The target is the von Hippel-Lindau disease tumour suppressor beta domain-containing protein from Nyssorhynchus.

Target sequence: MANSRAPLKSEQSEIRSFVKYINTTQRPVEVLWVDYSGRASHFKLLQPREFCLVNTYVTHPWRFRDRETGEQMHVRNQTVYMPEPWFTSFDSNGKLTRKEIRIHFPLRTLRENCLWRITELVPGEDGLRVLEIPRILVDELLDRRKNKLAARRS

Starting minibinder: SREEERERFIEEMRERLRPPNAAGYSARELRDLYNFIFDLADEQFPGEGSSPDGAPRRPSPFAAASPARPGETPRERFERVLRAR

Structure prediction before any mutation:
Amino acid sequence: MANSRAPLKSEQSEIRSFVKYINTTQRPVEVLWVDYSGRASHFKLLQPREFCLVNTYVTHPWRFRDRETGEQMHVRNQTVYMPEPWFTSFDSNGKLTRKEIRIHFPLRTLRENCLWRITELVPGEDGLRVLEIPRILVDELLDRRKNKLAARRS
Amino acid sequence: SREEERERFIEEMRERLRPPNAAGYSARELRDLYNFIFDLADEQFPGEGSSPDGAPRRPSPFAAASPARPGETPRERFERVLRAR
């Protein structure tokens, strides 16, 4: 049977989920609740190593971003966290606990890390254009620079 | 910490509210029991954990409709709320 993709949004409460969002990065991370209209709504700002306790529901998506750059942060290598039911959160002693959800940077390949680093070291468009590297890479660097600037303004 | 106290409270309520007979609770009754326990924890430990702004609150059938009565045990309260459903 063919699936249509459902819009990412919160649905009415069904099953409770108790979570602890932990900012494991050295960046200020904004915790965003995806509301019933599908808009990402500011919930909390977590400074490096800070955490917050959240009582939420399975049907409520969450997203995370660097407050200053707009870069989407990841949980378990995905941009969206879908809370898990309370009954999946029993520890090895049979006690009910909060699910610890660690927020981290996106996993990047070595190539991606290098490209990211170059956009940080070379701030100007003309600076990128004078690099003695293949044109396809210059074009990719320029595209990454443009997307990076647009994310900061959103 | 307050979160550790909340966890201990939930564990205590799980034990105190075990089914009174060997047959146990149905799946629906277990859901109601745990929702009741979570509502009790919210009452006892207000502010432990935050909810999203603007989330519609579903009225808890156990918290909004059945405040504790003087001298009432948690089991008496749970049974009273179940009878009212």
């Amino acid at each position: 049977m063919a699936n249509s993709r459902a819009p990412l949004k919160s649905e009415q409460s069904e099953i409770r989920s108790f979570v602890k969002y932990i900012n494991t990065t050295q960046r200020p991370v904004e915790v965003l609740w995806v509301d019933y209209s599908g808009r990402a709504s500011h919930f909390k700002l977590l400074q490096p190593r800070e955490f917050c306790l959240v009582n939420t529901y399975v049907t409520h998506p969450w997203r995370f971003r660097d407050r200053e750059t707009g870069e989407q942060m990841h949980v378990r290598n995905q941009t969206v966290y879908m809370p898990e039911p309370w009954f999946t959160s029993f520890d090895s002693n049979g006690k009910l606990t909060r699910k610890e959800i660690r927020i981290h940077f996106p996993l990047r390949t070595l190539r991606e890390n290098c490209l990211w680093r170059i956009t940080e070291l070379v701030p100007g468009e003309d600076g990128l254009r004078v690099l003695e590297i293949p044109r396809i890479l210059v074009d990719e660097l320029l595209d990454r620079r443009k997307n990076k600037l647009a994310a900061r303004r959103s | 910490s307050r979160e550790e106290e909340r966890e201990r409270f939930i564990e205590e309520m799980r034990e105190r509210l075990r089914p009174p007979n060997a047959a146990g609770y149905s799946a629906r009754e277990l859901r109601d029991l745990y929702n009741f326990i979570f509502d009790l924890a919210d009452e006892q430990f207000p502010g432990e954990g935050s909810s999203p702004d603007g989330a519609p609150r579903r009225p808890s059938p156990f918290a909004a409709a059945s405040p504790a009565r003087p001298g009432e045990t948690p089991r008496e309260r749970f049974e009273r709320v179940l009878r009212a459903r």

All structures and binding outcomes here are computed predictions, and none comes from an experiment.

Step 1 makes Glu11Gln and Phe38Trp in the starting binder, which serves as the template. Glu11, in the first helix, rests against the target's Lys95, while Phe38, in the second, sits among the target's Arg16, Phe18, Trp86 and Leu96. Predicted binding is far weaker, and no reliable pose emerges. Tryptophan may be too bulky for that site, though the two substitutions are not separated here.

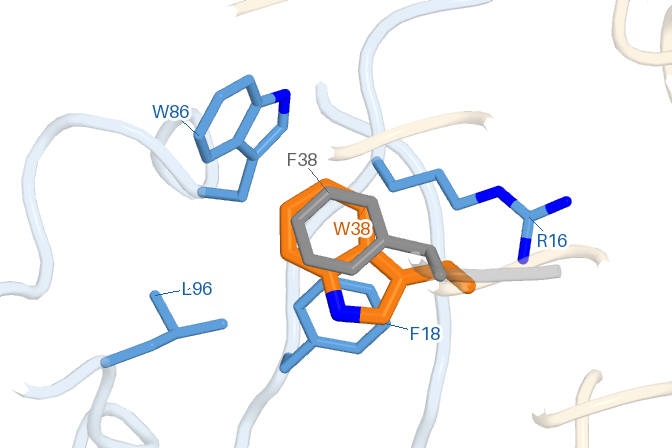
Phe38Trp beside Arg16, Phe18, Trp86 and Leu96, with the old side chain gray, the new one orange and target residues blue. Each close-up shows one of several predicted models, with close polar atoms joined by dashes; the text counts only contacts that most of the models share.

Step 2 changes the second helix with Tyr34Leu and Phe38Tyr. Both original rings touch the target's Trp86. The pair is predicted to be severely damaging, leaving the binder's placement uncertain. Leucine gives up an aromatic face and tyrosine brings a hydroxyl into largely nonpolar surroundings, and either could be responsible.

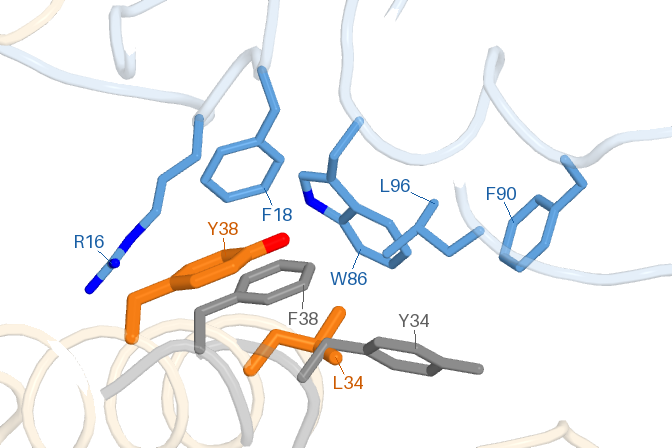
Phe38Tyr and Tyr34Leu with the target's Arg16, Phe18, Trp86, Phe90 and Leu96.

Step 3 combines Glu11Gln, at the contact with the target's Lys95, and Ala55Gln, in the binder's long loop against the target's Trp33. Predicted binding is essentially unchanged, so the template stays. Gln11 still reaches Lys95. Gln55 has no lasting contact, but the binder's Asp53 now meets Trp33. Glu11's charge seems dispensable, which points to Phe38Trp as the problem in step 1.

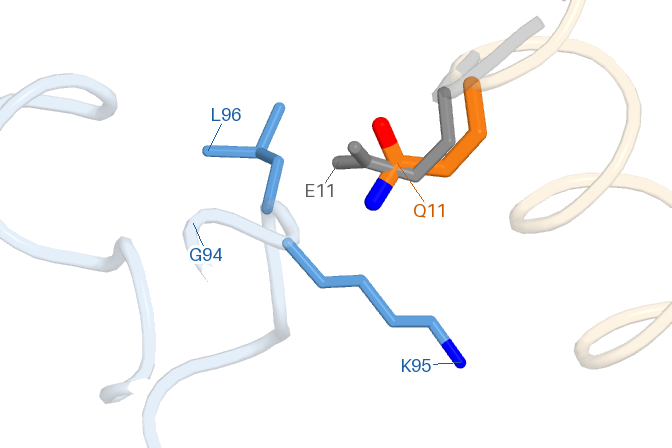
Glu11Gln near the target's Gly94, Lys95 and Leu96.

In step 4, Tyr34Ser replaces the ring lying on the target's Trp86, and Glu48Phe alters a loop residue whose backbone hydrogen-bonds to the target's Asn55. Predicted binding falls sharply, with no dependable pose. Serine is probably too small to cover Trp86, although phenylalanine might also disturb the loop.

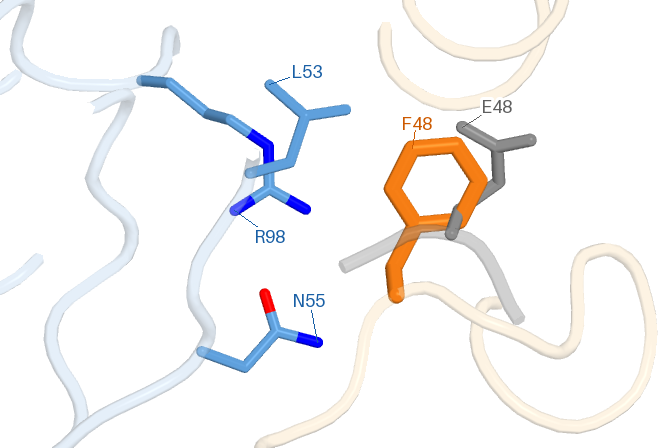
Glu48Phe with the target's Leu53, Asn55 and Arg98.

Step 5 brings Phe38Gly and Ser51Thr. Phe38 occupies the site between the target's Phe18 and Trp86, whereas Ser51 only grazes the target's Phe43 and Asn55. This is predicted to be very damaging, and the binder finds no settled position. Glycine is the likelier cause, since it would empty the site and tends to destabilize helices.

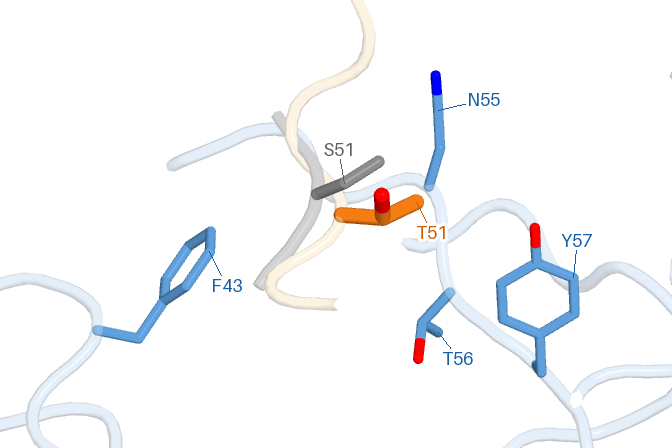
Ser51Thr near the target's Phe43, Asn55, Thr56 and Tyr57.

Step 6 tests Arg14Ala and Ala55Phe. Arg14, in the first helix, hydrogen-bonds to the backbone of the target's Gly94, and Ala55 touches the target's Trp33. The result is much weaker predicted binding. The binder shifts, Ala14 makes no steady contact, and Phe55 lies against the target's Tyr36 and Tyr57. The binder's Glu3 also loses its salt bridge to the target's Arg98. The second helix gains packing, but apparently too little to offset the first helix's lost anchors.

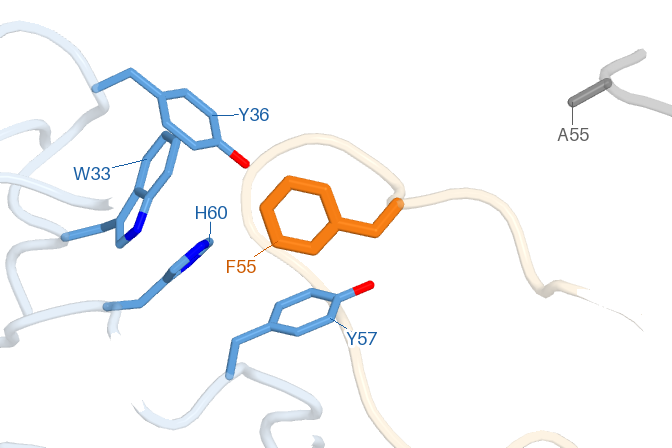
Ala55Phe with the target's Trp33, Tyr36, Tyr57 and His60.

Step 7 introduces Leu30Lys and Ser50Glu. Leu30, in the second helix, has no regular target contact. Ser50, in the loop, touches the target's Phe43 and pairs backbone to backbone with its Leu53 and Asn55. Both substitutions are predicted to be tolerated, but neither is kept. Glu50 preserves those contacts and adds a salt bridge to the target's Lys44, which may be too exposed to water to contribute much.

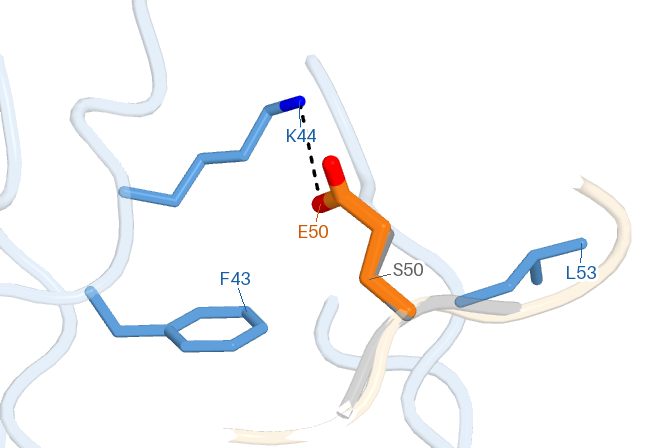
Ser50Glu beside the target's Phe43, Lys44 and Leu53.

Step 8 pairs Glu3Lys with Pro56Val. Glu3 rests on the target's Leu53 and forms a salt bridge with its Arg98, while the loop's Pro56 leans on the target's Tyr36. Predicted binding is weaker. Lys3 retains only Leu53, the binder's Glu7 takes over the bridge to Arg98, and Val56 hydrogen-bonds to Tyr36 through its backbone. Reversing the charge near an arginine is a plausible cost, as is losing proline's rigidity.

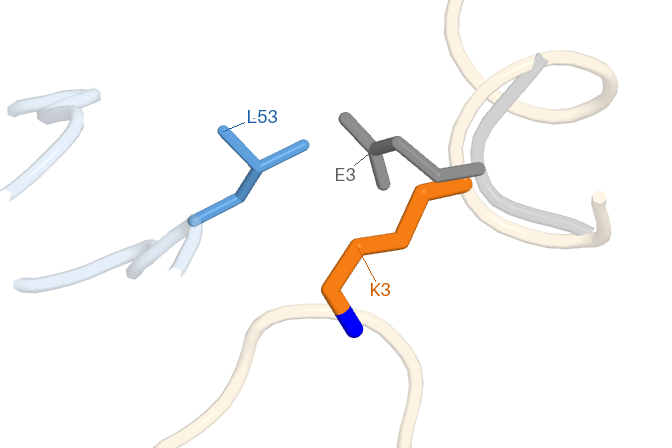
Glu3Lys next to the target's Leu53.

Step 9 makes Arg6Gln and Glu7Arg in the first helix. Arg6 lies near the target's like-charged Arg98, and Glu7 brushes the target's Leu96, Thr97 and Arg98. The combination is predicted to be highly damaging, and yields no trustworthy pose. Any relief from removing Arg6 may be outweighed by turning an acid into a base near the target's Lys95 and Arg98.

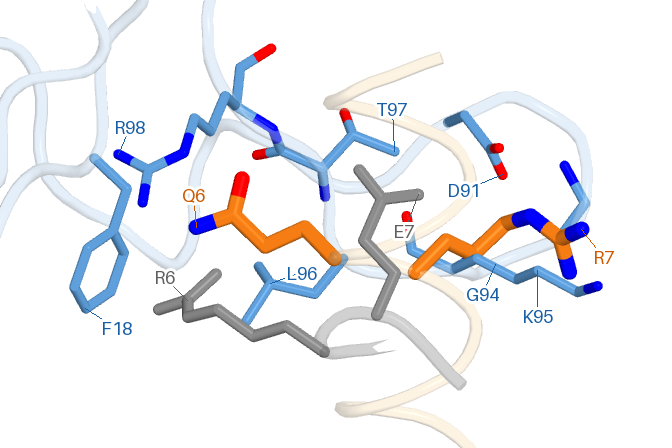
Arg6Gln and Glu7Arg with target residues including Lys95, Leu96, Thr97 and Arg98.

In step 10, Glu3Pro replaces the partner of the target's Arg98, and Phe38Met replaces the ring beside the target's Phe18 and Trp86. Predicted binding drops steeply, and the arrangement of the complex is unresolved. Proline cannot form the salt bridge, and flexible methionine may substitute poorly for a flat ring.

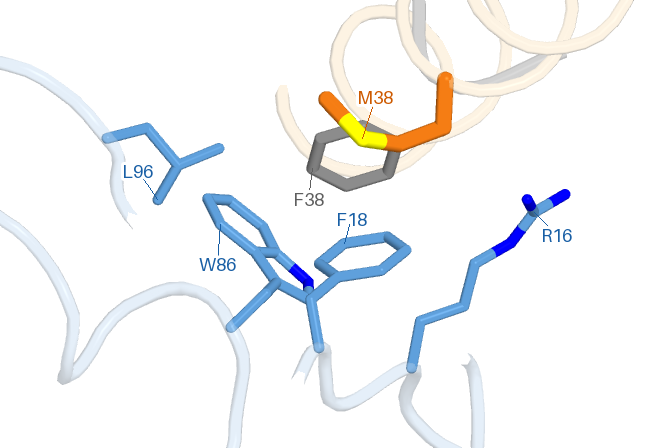
Phe38Met among the target's Arg16, Phe18, Trp86 and Leu96.

Step 11 joins Glu3Lys, again at the bridge to the target's Arg98, with Pro52Arg. The loop's Pro52 nestles against the target's Trp33, Phe43 and Trp62. The pair is predicted to be damaging. In a shifted pose, Lys3 touches the target's Leu53 and Asn55, while Arg52 hydrogen-bonds to the target's Ser41 but loses Trp62. Compact proline probably suits this aromatic cluster better, yet Glu3Lys, shared with step 8, could explain the decline.

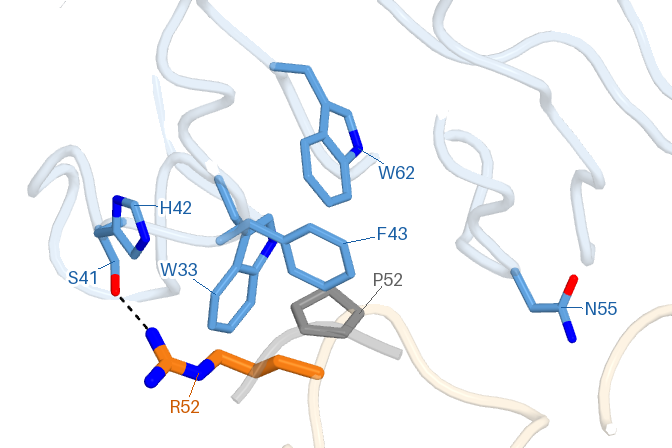
Pro52Arg with the target's Trp33, Ser41, Phe43 and Trp62.

Step 12 tries Arg6Glu, near the target's Arg98, and Tyr34Trp, against the target's Trp86. Predicted binding is far weaker, with no credible pose. Glutamate ought to complement Arg98, so suspicion falls on the larger ring at position 34, although Arg6 might help stabilize its own acid-rich helix.

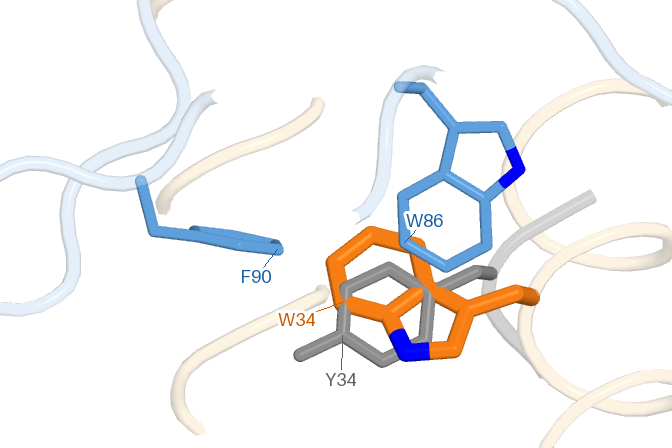
Tyr34Trp beside the target's Trp86 and Phe90.

Step 13 makes two loop substitutions, Ser50Arg and Ala68Pro. Ser50 touches the target's Phe43 and bonds to the backbone of its Leu53 and Asn55, while Ala68 has no consistent contact. They are predicted to be tolerated without gain, and the template stands. Arg50 still meets Phe43, though the backbone bonds are no longer seen. Position 50 appears to accept either charge.

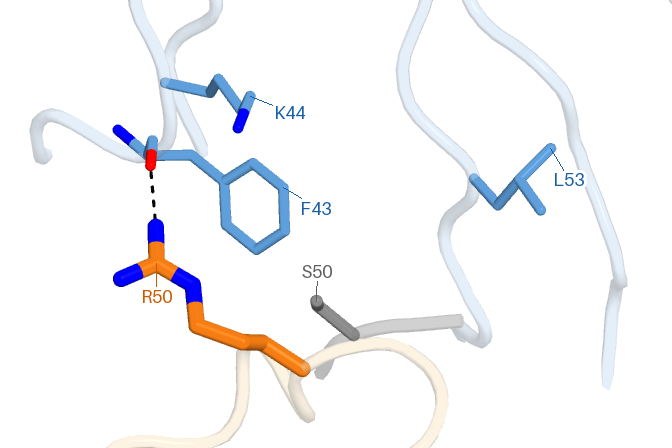
Ser50Arg near the target's Phe43, Lys44 and Leu53.

Step 14 consists of Pro19Ala, at a loop position with no steady target contact, and Asn35Asp, where the second helix just reaches the target's Arg16. The pair is predicted to be advantageous and enters the template. Ala19 remains clear of the target, and Asp35 still only skims Arg16. The binder's Arg57 moves near Arg16, while its Ala55 and Pro56 lose their packing. The contacts do not explain the gain, though added negative charge near Arg16 or a more relaxed loop might.

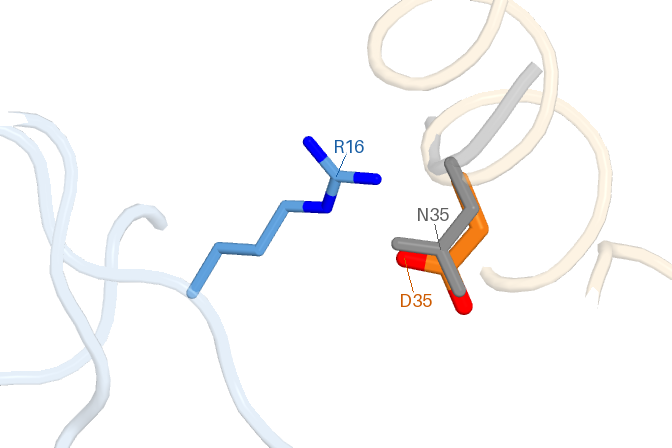
Asn35Asp next to the target's Arg16.

Step 15 applies Glu11Ala and Asp39Glu to this template. Glu11 now hardly touches the target's Lys95, and Asp39, in the second helix, forms a salt bridge with the target's Arg16. Predicted binding holds about level, and neither substitution is retained. Glu39 keeps the bridge, suggesting that charge matters more than length. Ala11 loses contact, but the binder's Glu7 pairs with Lys95, perhaps compensating.

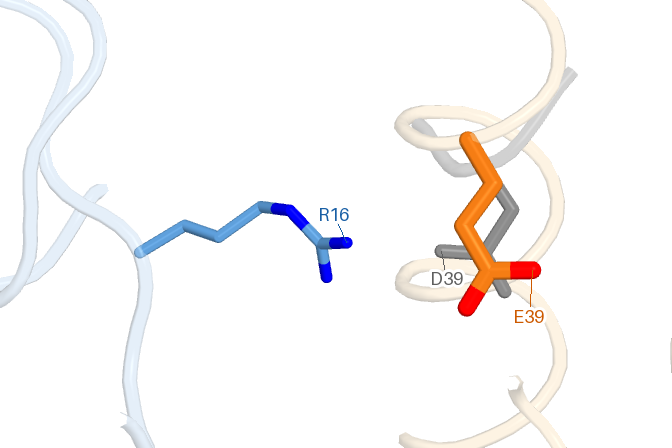
Asp39Glu with the target's Arg16.

Step 16 changes the loop with Ser51Arg and Arg57Pro. Ser51 now lightly touches the target's Trp33 and Tyr36, while Arg57 lies on the target's Tyr57, close to its positively charged Arg16. Predicted binding is stronger, and both substitutions are carried forward. Arg51 packs against the target's Asn55, and Pro57 only brushes Tyr57. The binder's Glu7 gains a salt bridge to the target's Lys95, while its Asp42 loses one to Arg16. Since Arg51 also sits near Arg16, new packing or a stiffer loop seems a likelier explanation than reduced repulsion.

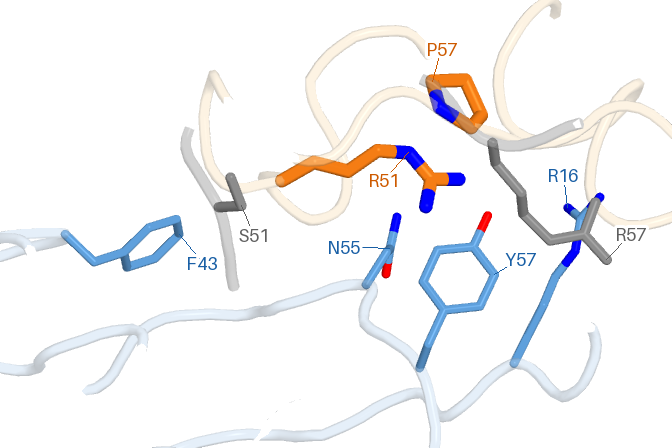
Ser51Arg and Arg57Pro with the target's Arg16, Phe43, Asn55 and Tyr57.

Step 17 makes Tyr34Leu and Arg58Leu. Tyr34 lies on the target's Trp86, and the backbone of the loop's Arg58 now hydrogen-bonds to the target's Arg16 and Tyr57. The pair is predicted to be strongly damaging. Leu34 still touches Trp86, but Leu58 loses those bonds and merely grazes the target's Gln12. The binder's Asp35, Glu48 and Ala55 also lose contacts. Either substitution may have loosened the fit of helix and loop.

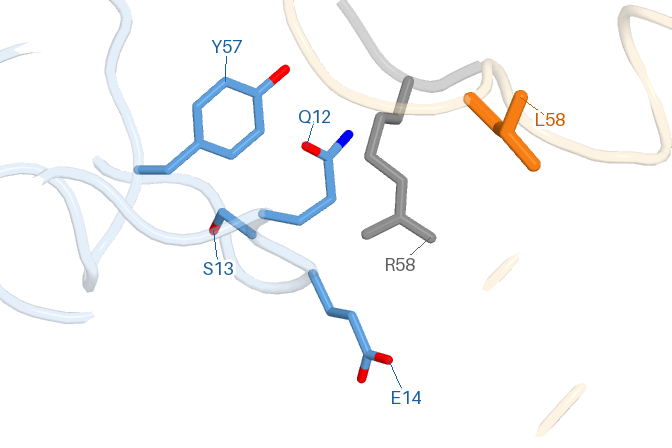
Arg58Leu near the target's Gln12, Ser13, Glu14 and Tyr57.

The best design is the template from step 16, carrying Pro19Ala, Asn35Asp, Ser51Arg and Arg57Pro. Its predicted binding is far stronger than the starting binder's, and its interface is modelled with confidence.

Final sequence: SREEERERFIEEMRERLRAPNAAGYSARELRDLYDFIFDLADEQFPGEGSRPDGAPPRPSPFAAASPARPGETPRERFERVLRAR

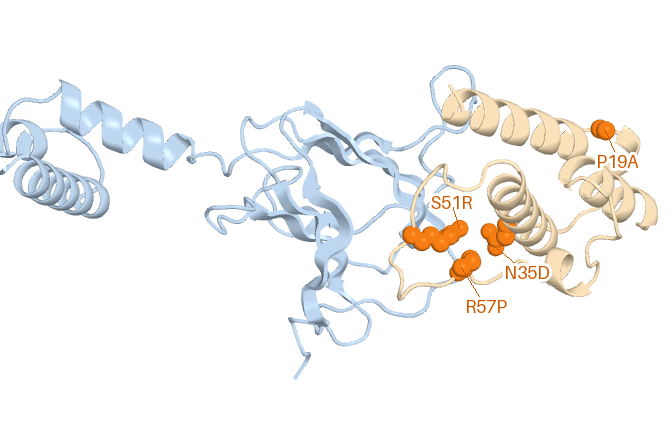
The final complex, with the target pale blue, the binder pale orange and side chains that differ from the start as orange spheres.

The predictions favor a binder with phenylalanine at position 38, among the target's Arg16, Phe18, Trp86 and Leu96, and tyrosine at 34, against Trp86. Every variant altering either ring fares much worse, although each carries a second substitution. They also favor acids facing the target's basic residues: Glu3 at Arg98, Glu7 at Lys95, and Asp35 and either acid at position 39 at Arg16. The binder's Arg14 appears worth keeping for its bond to the target's Gly94.

In the binder's loop, the preferred pattern is compact Pro52 against the target's Trp33, Phe43 and Trp62, Arg51 together with Pro57, and backbone hydrogen bonds from residues 48 to 50 and Arg58. Binder positions 11 and 50 look permissive. The predictions argue against resizing the two rings, placing positive charge at 3 or 7, and removing the arginine at 14 or 58, with the caution that none of these changes is tested alone.